User: The target is a DUF305 domain-containing protein from Phytohabitans: MSRWLLLSLLLLVGCSAAPAARPSTSDPPAAATDVMFLQMLLPHHRQGVELAGLGRTRGTRTDLTLLAAAIESTQRDEVETMSGWLREAGAPETAPPATDGADPHAAHGGLPGTSAVEIAALHASTGTEFERRFLTTMMSHQGDAIRLAKMELASGKDPRIRAFATRIELSRVAQLEQMQHLLDTAT

The starting design is a 69-residue minibinder: MEDILTKEEADETVEIFFDIFDEATKNGDKELLKKLLKTIEYLMKKSEIAKKNGDWNIVLKFTKAAIKD

Computed backbone of the complex, before any changes:
Amino acid sequence: MSRWLLLSLLLLVGCSAAPAARPSTSDPPAAATDVMFLQMLLPHHRQGVELAGLGRTRGTRTDLTLLAAAIESTQRDEVETMSGWLREAGAPETAPPATDGADPHAAHGGLPGTSAVEIAALHASTGTEFERRFLTTMMSHQGDAIRLAKMELASGKDPRIRAFATRIELSRVAQLEQMQHLLDTAT
Amino acid sequence: MEDILTKEEADETVEIFFDIFDEATKNGDKELLKKLLKTIEYLMKKSEIAKKNGDWNIVLKFTKAAIKD
Repeated sequence: MSRWLLLSLLLLVGCSAAPAARPSTSDPPAAATDVMFLQMLLPHHRQGVELAGLGRTRGTRTDLTLLAAAIESTQRDEVETMSGWLREAGAPETAPPATDGADPHAAHGGLPGTSAVEIAALHASTGTEFERRFLTTMMSHQGDAIRLAKMELASGKDPRIRAFATRIELSRVAQLEQMQHLLDTAT
Repeated sequence: MEDILTKEEADETVEIFFDIFDEATKNGDKELLKKLLKTIEYLMKKSEIAKKNGDWNIVLKFTKAAIKD
């Protein structure tokens, strides 16, 4: 595939016009962006709790198991927060499952999350190999949370959800730095 | 079976889409968001690599939501 395809796609998108001013006349309803952010992040977070719990229980390095326990506890609290906001909005916690009937976490063909294959590889690993796989898997998983948070901050409307997304981004960047250090010092 | 995007090309293209989304939402440019959506949908229809890419699905879903808002 040549770079021409990418350049052609940019030309098709085109340049935008200057935005018009927009008056506000009432409190907006729950924004589609805010609800969609929560619906994507909540099941992703539940998987994160599961992955972090595996690191806590099977890790052999004390600094790794303490970090995993902190991630597990924090994300469990965040699940409760997001679940509460979806109930307030009258929205379901996830989109309906794919037509193939797979578990949303097992059917990650193009959705954020850790695939069943990656989880199985993690379960099959031991010792130092487990810890390396855990760190790389968890770092990728937390990177997805950062991307979701950035998208909410770009177009989300609810100030509580935006503040939450800010905390996700900042805390997950710090976690990535910690996990990268653990990965760099693995032998 | 040859995909129209390599993995590298899919990763590079999605970063461009994130940049366009960010610019469009800052400017309130719904027409640019609509053009972006059509391009994403076309590429995901034509590319199994793009269809299975989590970042492409993130941009797709947020672009749809931002157009509604």

Where do they meet?

Model: Binder helices 1 and 4 cover a largely hydrophobic patch that includes target M36, F37, M40, L148 and M151, bordered by D144, R147 and the loop around P112. Helices 1 and 2 also touch the target's N-terminal stretch. All structures and binding outcomes here are computed, and none has been measured.

User: Binder T25, in helix 1, touches target S155 and hydrogen-bonds to the A154 backbone. What would you anticipate from T25V?

Model: A predicted improvement, so this becomes the parent, the design that further substitutions build on. Valine keeps the S155 contact without the hydrogen bond, while binder F21 and F62 lose touch with target A154 and E152, respectively. A nonpolar group may suit this spot, but the contacts don't explain the gain.

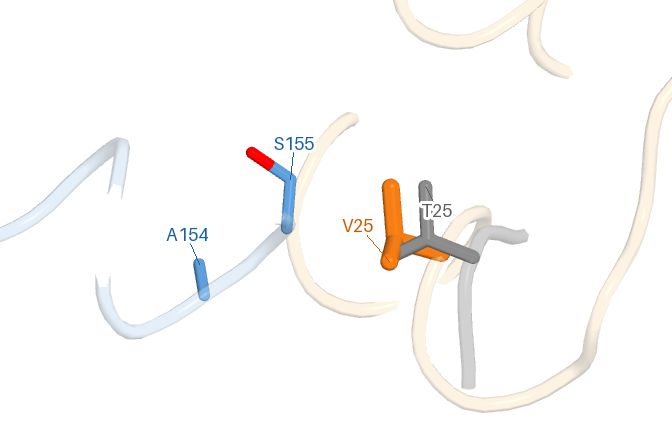
T25V beside target A154 and S155, with the old side chain gray, the new one orange and target residues blue. The close-ups each come from a single predicted structure, whose polar contacts are dashed; the text counts only contacts that most of the models share.

User: The binder's last residue, D69, rests against target A31 and A32 and hydrogen-bonds to the A32 and T33 backbone and the T33 side chain. Is D69Q a good or bad idea?

Model: A bad one: predicted binding drops sharply. No reliable pose emerges. Aspartate probably caps the start of a target helix, where backbone NH groups welcome a negative charge, and longer, neutral glutamine would do that poorly.

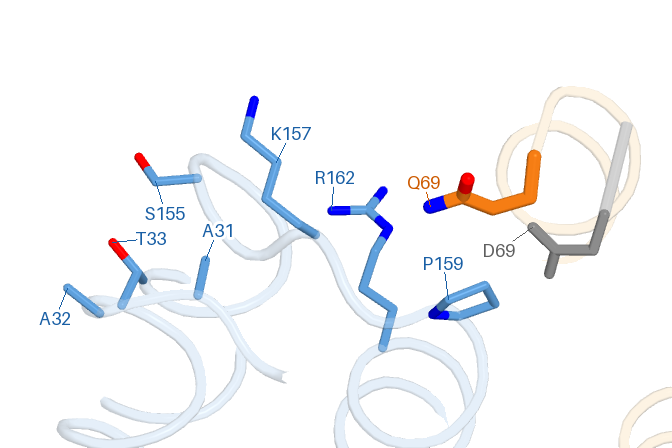
D69Q with target residues including A31, A32 and T33.

User: Binder T39, in helix 2, has no consistent target contact. Does T39M favor or disfavor binding?

Model: It strongly disfavors binding in the prediction. The binder can't be placed with confidence. A longer side chain might disturb its own helix packing, though the contacts offer no explanation.

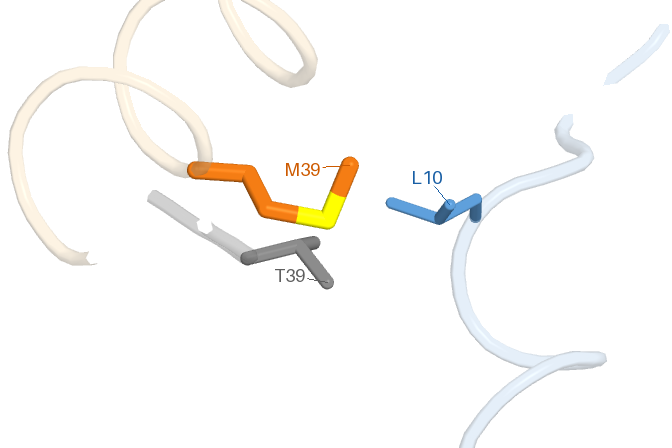
T39M overlaid on the parent's pose, with target L10.

User: Binder F62, in helix 4, nestles among target T33, M36, F37, M40, L148 and M151. Can F62M be regarded as beneficial?

Model: No, it is predicted to be detrimental. Methionine loses F37 and M40, and the pose shifts, bringing binder A65 against target M36 and binder K68 against target A32. A flexible chain seems to fill this pocket less well than the ring.

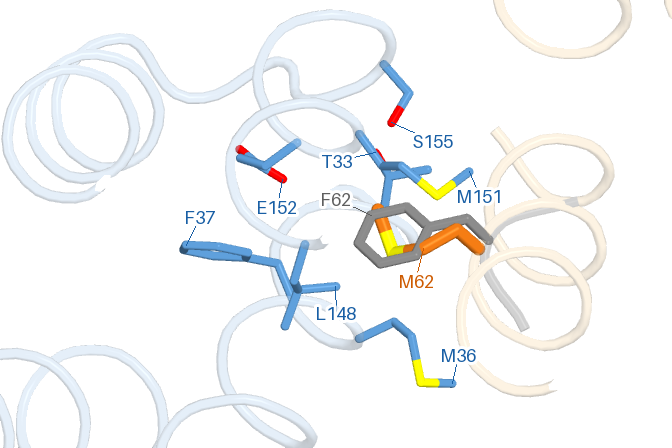
F62M with target residues including T33, M36, F37, L148 and M151.

User: Binder F18, in helix 1, lies against target R147 and M151. What would you expect from F18L?

Model: Essentially no predicted change, so the parent stays. Leucine keeps both contacts, and a shifted pose adds others at target M1, L6 and G14. An aromatic ring appears unnecessary here.

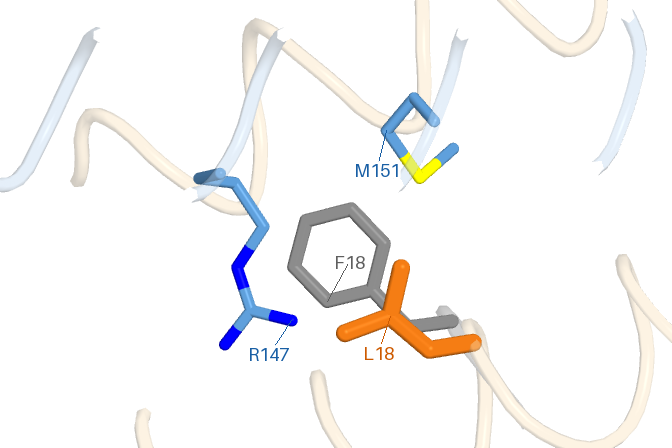
F18L with target R147 and M151.

User: Back to binder D69 and its hydrogen bonds to target A32 and T33. D69P: good idea or bad?

Model: Bad, with a large fall in computed binding. The pose is uncertain. Proline's side chain can't accept hydrogen bonds, which would remove the proposed cap.

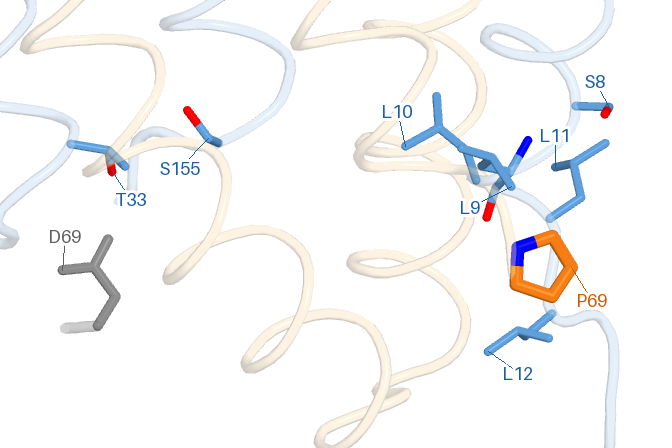
D69P overlaid on the parent's pose, with target S8 to L12, T33 and S155.

User: Binder E15, in helix 1, forms a salt bridge with target R147. Comment on whether E15A favors binding.

Model: It is predicted neither to help nor to hurt, and isn't kept. Alanine makes no lasting contact, while binder K68 meets target A32. The bridge may be dispensable because binder D55 also pairs with R147.

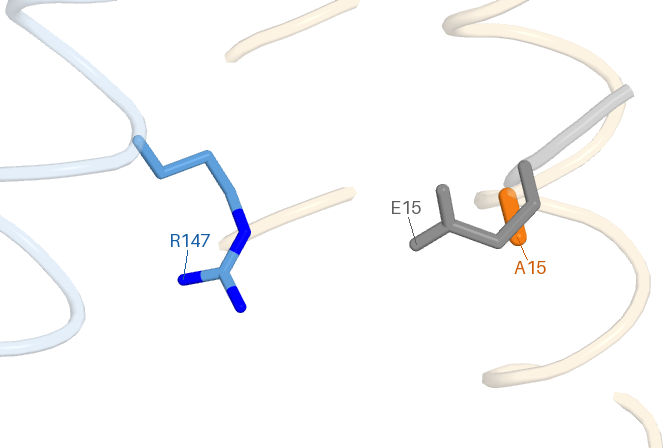
E15A with target R147.

User: Is F18Q beneficial, where the binder's ring meets target R147 and M151?

Model: No, it is expected to be highly detrimental. There is no dependable pose to inspect, but a polar amide is probably a poor partner for methionine and arginine's hydrocarbon stem.

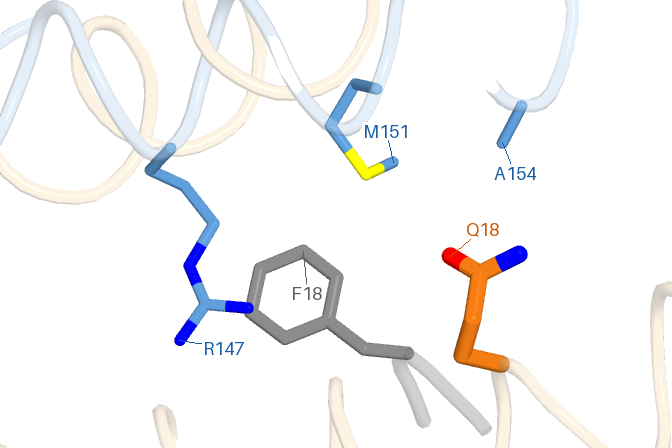
F18Q overlaid on the parent's pose, with target R147, M151 and A154.

User: What would you anticipate from F18W, at the same contact with target R147 and M151?

Model: A steep decline in predicted binding. The complex takes no well-defined arrangement. Tryptophan is hydrophobic, but its double ring may be too bulky for a space that accepts phenylalanine or leucine.

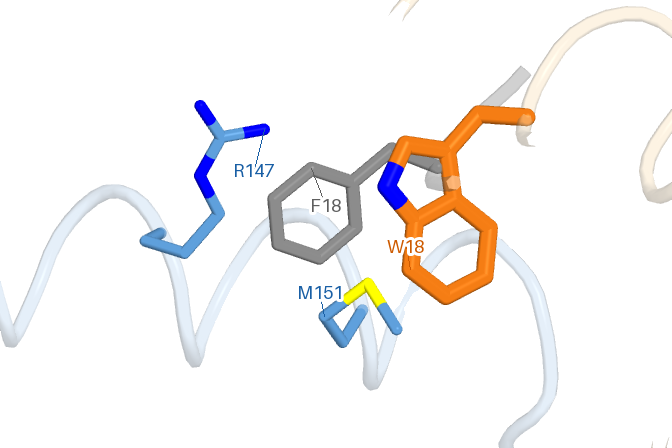
F18W overlaid on the parent's pose, with target R147 and M151.

User: And F18D, again replacing the ring against target R147 and M151: good or bad?

Model: Bad; modelled binding is far weaker. No trustworthy pose forms. Any attraction to R147 apparently fails to repay the loss of nonpolar packing.

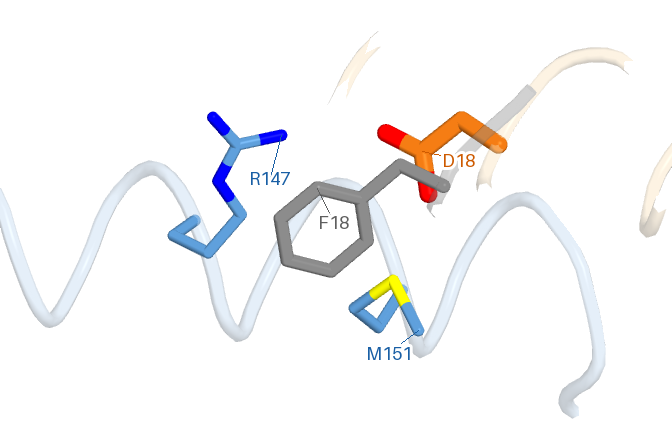
F18D overlaid on the parent's pose, with target R147 and M151.

User: Binder G54, in helix 4, only grazes target L111 and P112. Does G54S favor or disfavor binding?

Model: It favors predicted binding and joins T25V in the parent. Serine hydrogen-bonds to target D144, and binder A65 gains contact with target M36. The hydroxyl may be responsible, or replacing glycine may steady the helix.

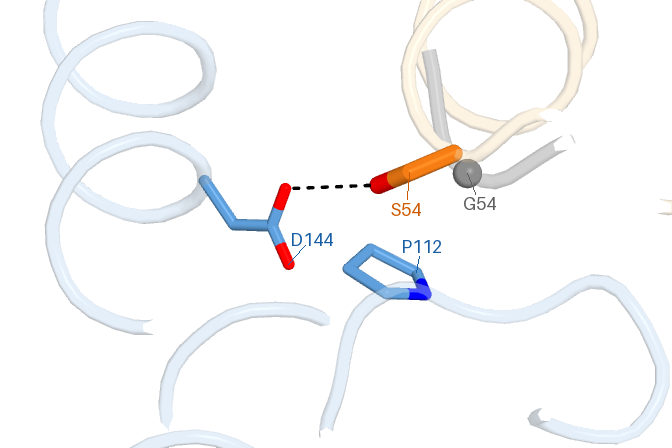
G54S with target P112 and D144.

User: Binder K68, in helix 4, just brushes target A32. Does K68A count as beneficial?

Model: No, it is computed to be inconsequential, and lysine stays. Alanine touches A32 just as lightly, suggesting that the long, charged chain adds little.

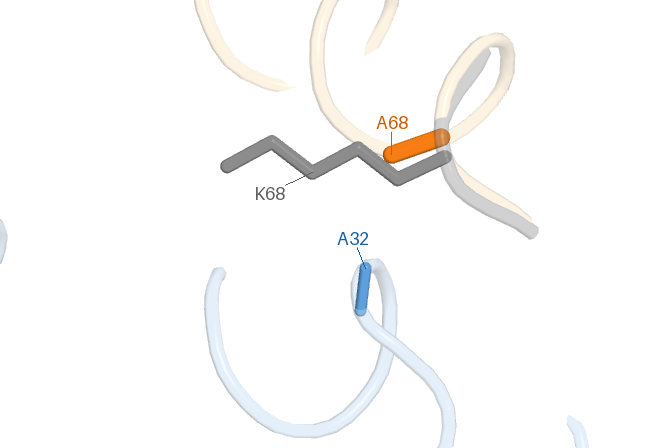
K68A with target A32.

User: What would you expect if D69F replaces the binder aspartate that bonds to target A32 and T33?

Model: A large predicted decline. The binder's placement becomes unreliable. Like glutamine and proline, phenylalanine lacks the carboxylate that this helix end seems to need.

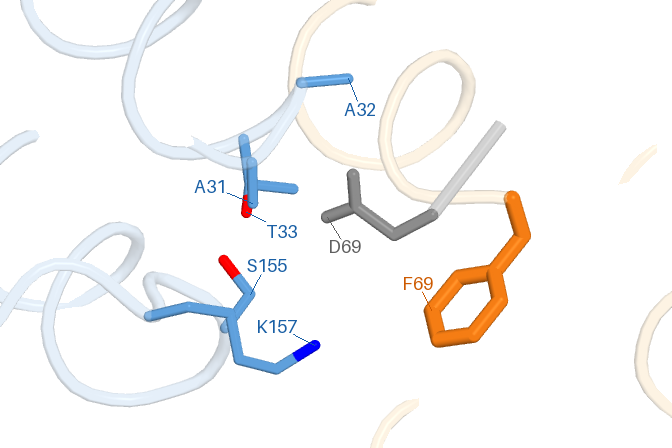
D69F overlaid on the parent's pose, with target residues including A31, A32 and T33.

User: Binder F62 still touches target T33, M36, F37, M40, L148 and M151. Is F62Y a good idea or a bad one?

Model: A bad one, as predicted affinity falls steeply. Tyrosine loses M36 and L148. The pocket probably has neither room nor a good partner for the hydroxyl.

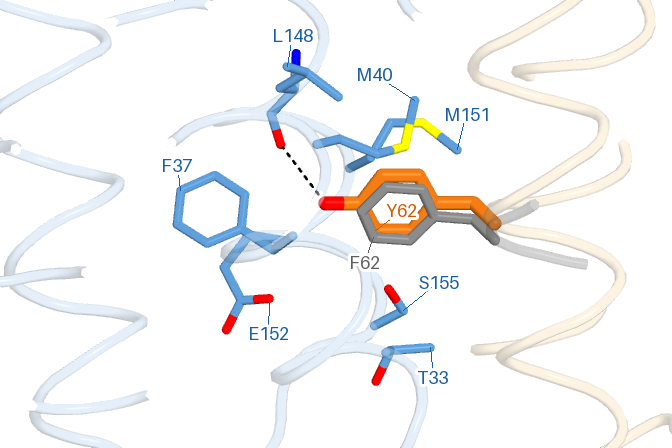
F62Y with target residues including T33, F37, M40, L148 and M151.

User: Binder K61, in helix 4, lies against target M36, M40 and L111 and hydrogen-bonds to the P96 backbone. Does K61G favor binding or disfavor it?

Model: It favors binding in the prediction and is carried into the parent. Glycine only skims M36 and M40, the pose shifts, and binder K68 settles against target A32. The contacts alone don't explain the gain; perhaps removing a long, charged chain lets the helix seat better.

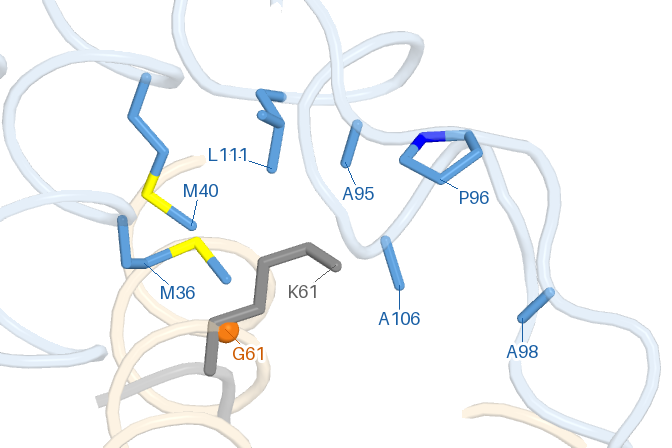
K61G with target residues including M36, M40, P96 and L111.

User: Can F62L be called beneficial, given the binder ring's contacts with target T33, M36, F37, M40, L148 and M151?

Model: No, it is predicted to be severely detrimental. Leucine retains only T33 and M151, probably being too small to span the pocket. New contacts from binder I58 to target D144 and binder V59 to target M151 don't compensate.

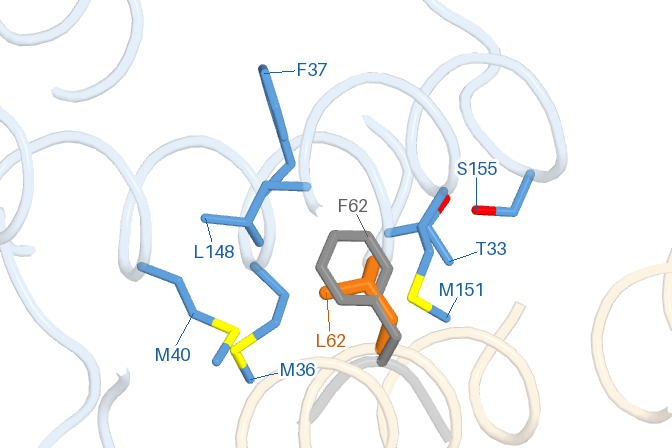
F62L with target residues including T33, M36, F37, M40, L148 and M151.

User: Binder I58, in helix 4, sits against target P112, R147 and L148. What do you anticipate from I58Y?

Model: A decline in predicted binding. Tyrosine keeps those partners, reaches target M40 and hydrogen-bonds to D144, but binder N57 loses its bond to the target G110 backbone. The larger ring may crowd that loop, outweighing the added contacts.

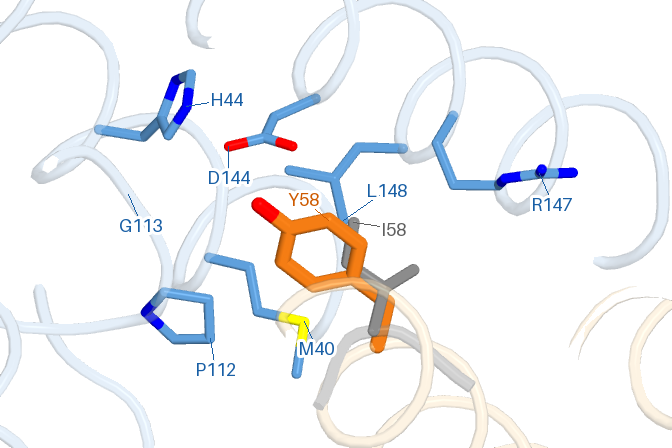
I58Y with target residues including M40, P112, D144, R147 and L148.

User: Which design comes out best overall?

Model: The one carrying T25V, G54S and K61G, which has a confidently modelled interface and is predicted to bind far better than the start: MEDILTKEEADETVEIFFDIFDEAVKNGDKELLKKLLKTIEYLMKKSEIAKKNSDWNIVLGFTKAAIKD

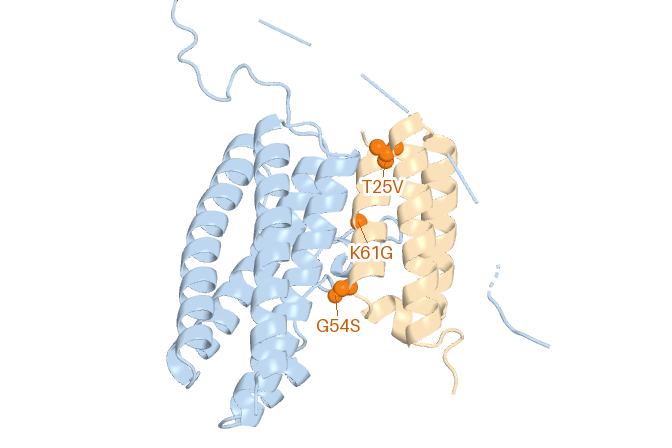
The final complex, with the target pale blue, the binder pale orange and the substituted positions as orange spheres.

User: What does this target want from a binder?

Model: The predictions favor phenylalanine at binder position 62, filling the pocket around target M36, F37, M40, L148 and M151, and aspartate at 69, hydrogen-bonding to target A32 and T33. Position 18 suits a moderately sized hydrophobic residue, phenylalanine or leucine, against target R147 and M151. Isoleucine is preferred to tyrosine at 58. Binder D55 and N57 supply polar links to target R147 and G110, though neither is tested by substitution.

Around that core, the predictions favor small side chains on the binder: valine at 25, serine at 54 and glycine at 61. In the final model S54 rests on target P112 without the D144 hydrogen bond, so that bond may not be essential. Binder E15 and K68 each tolerate alanine.

The predictions argue against methionine, leucine or tyrosine at 62, polar or oversized residues at 18, losing the aspartate at 69, and methionine at 39.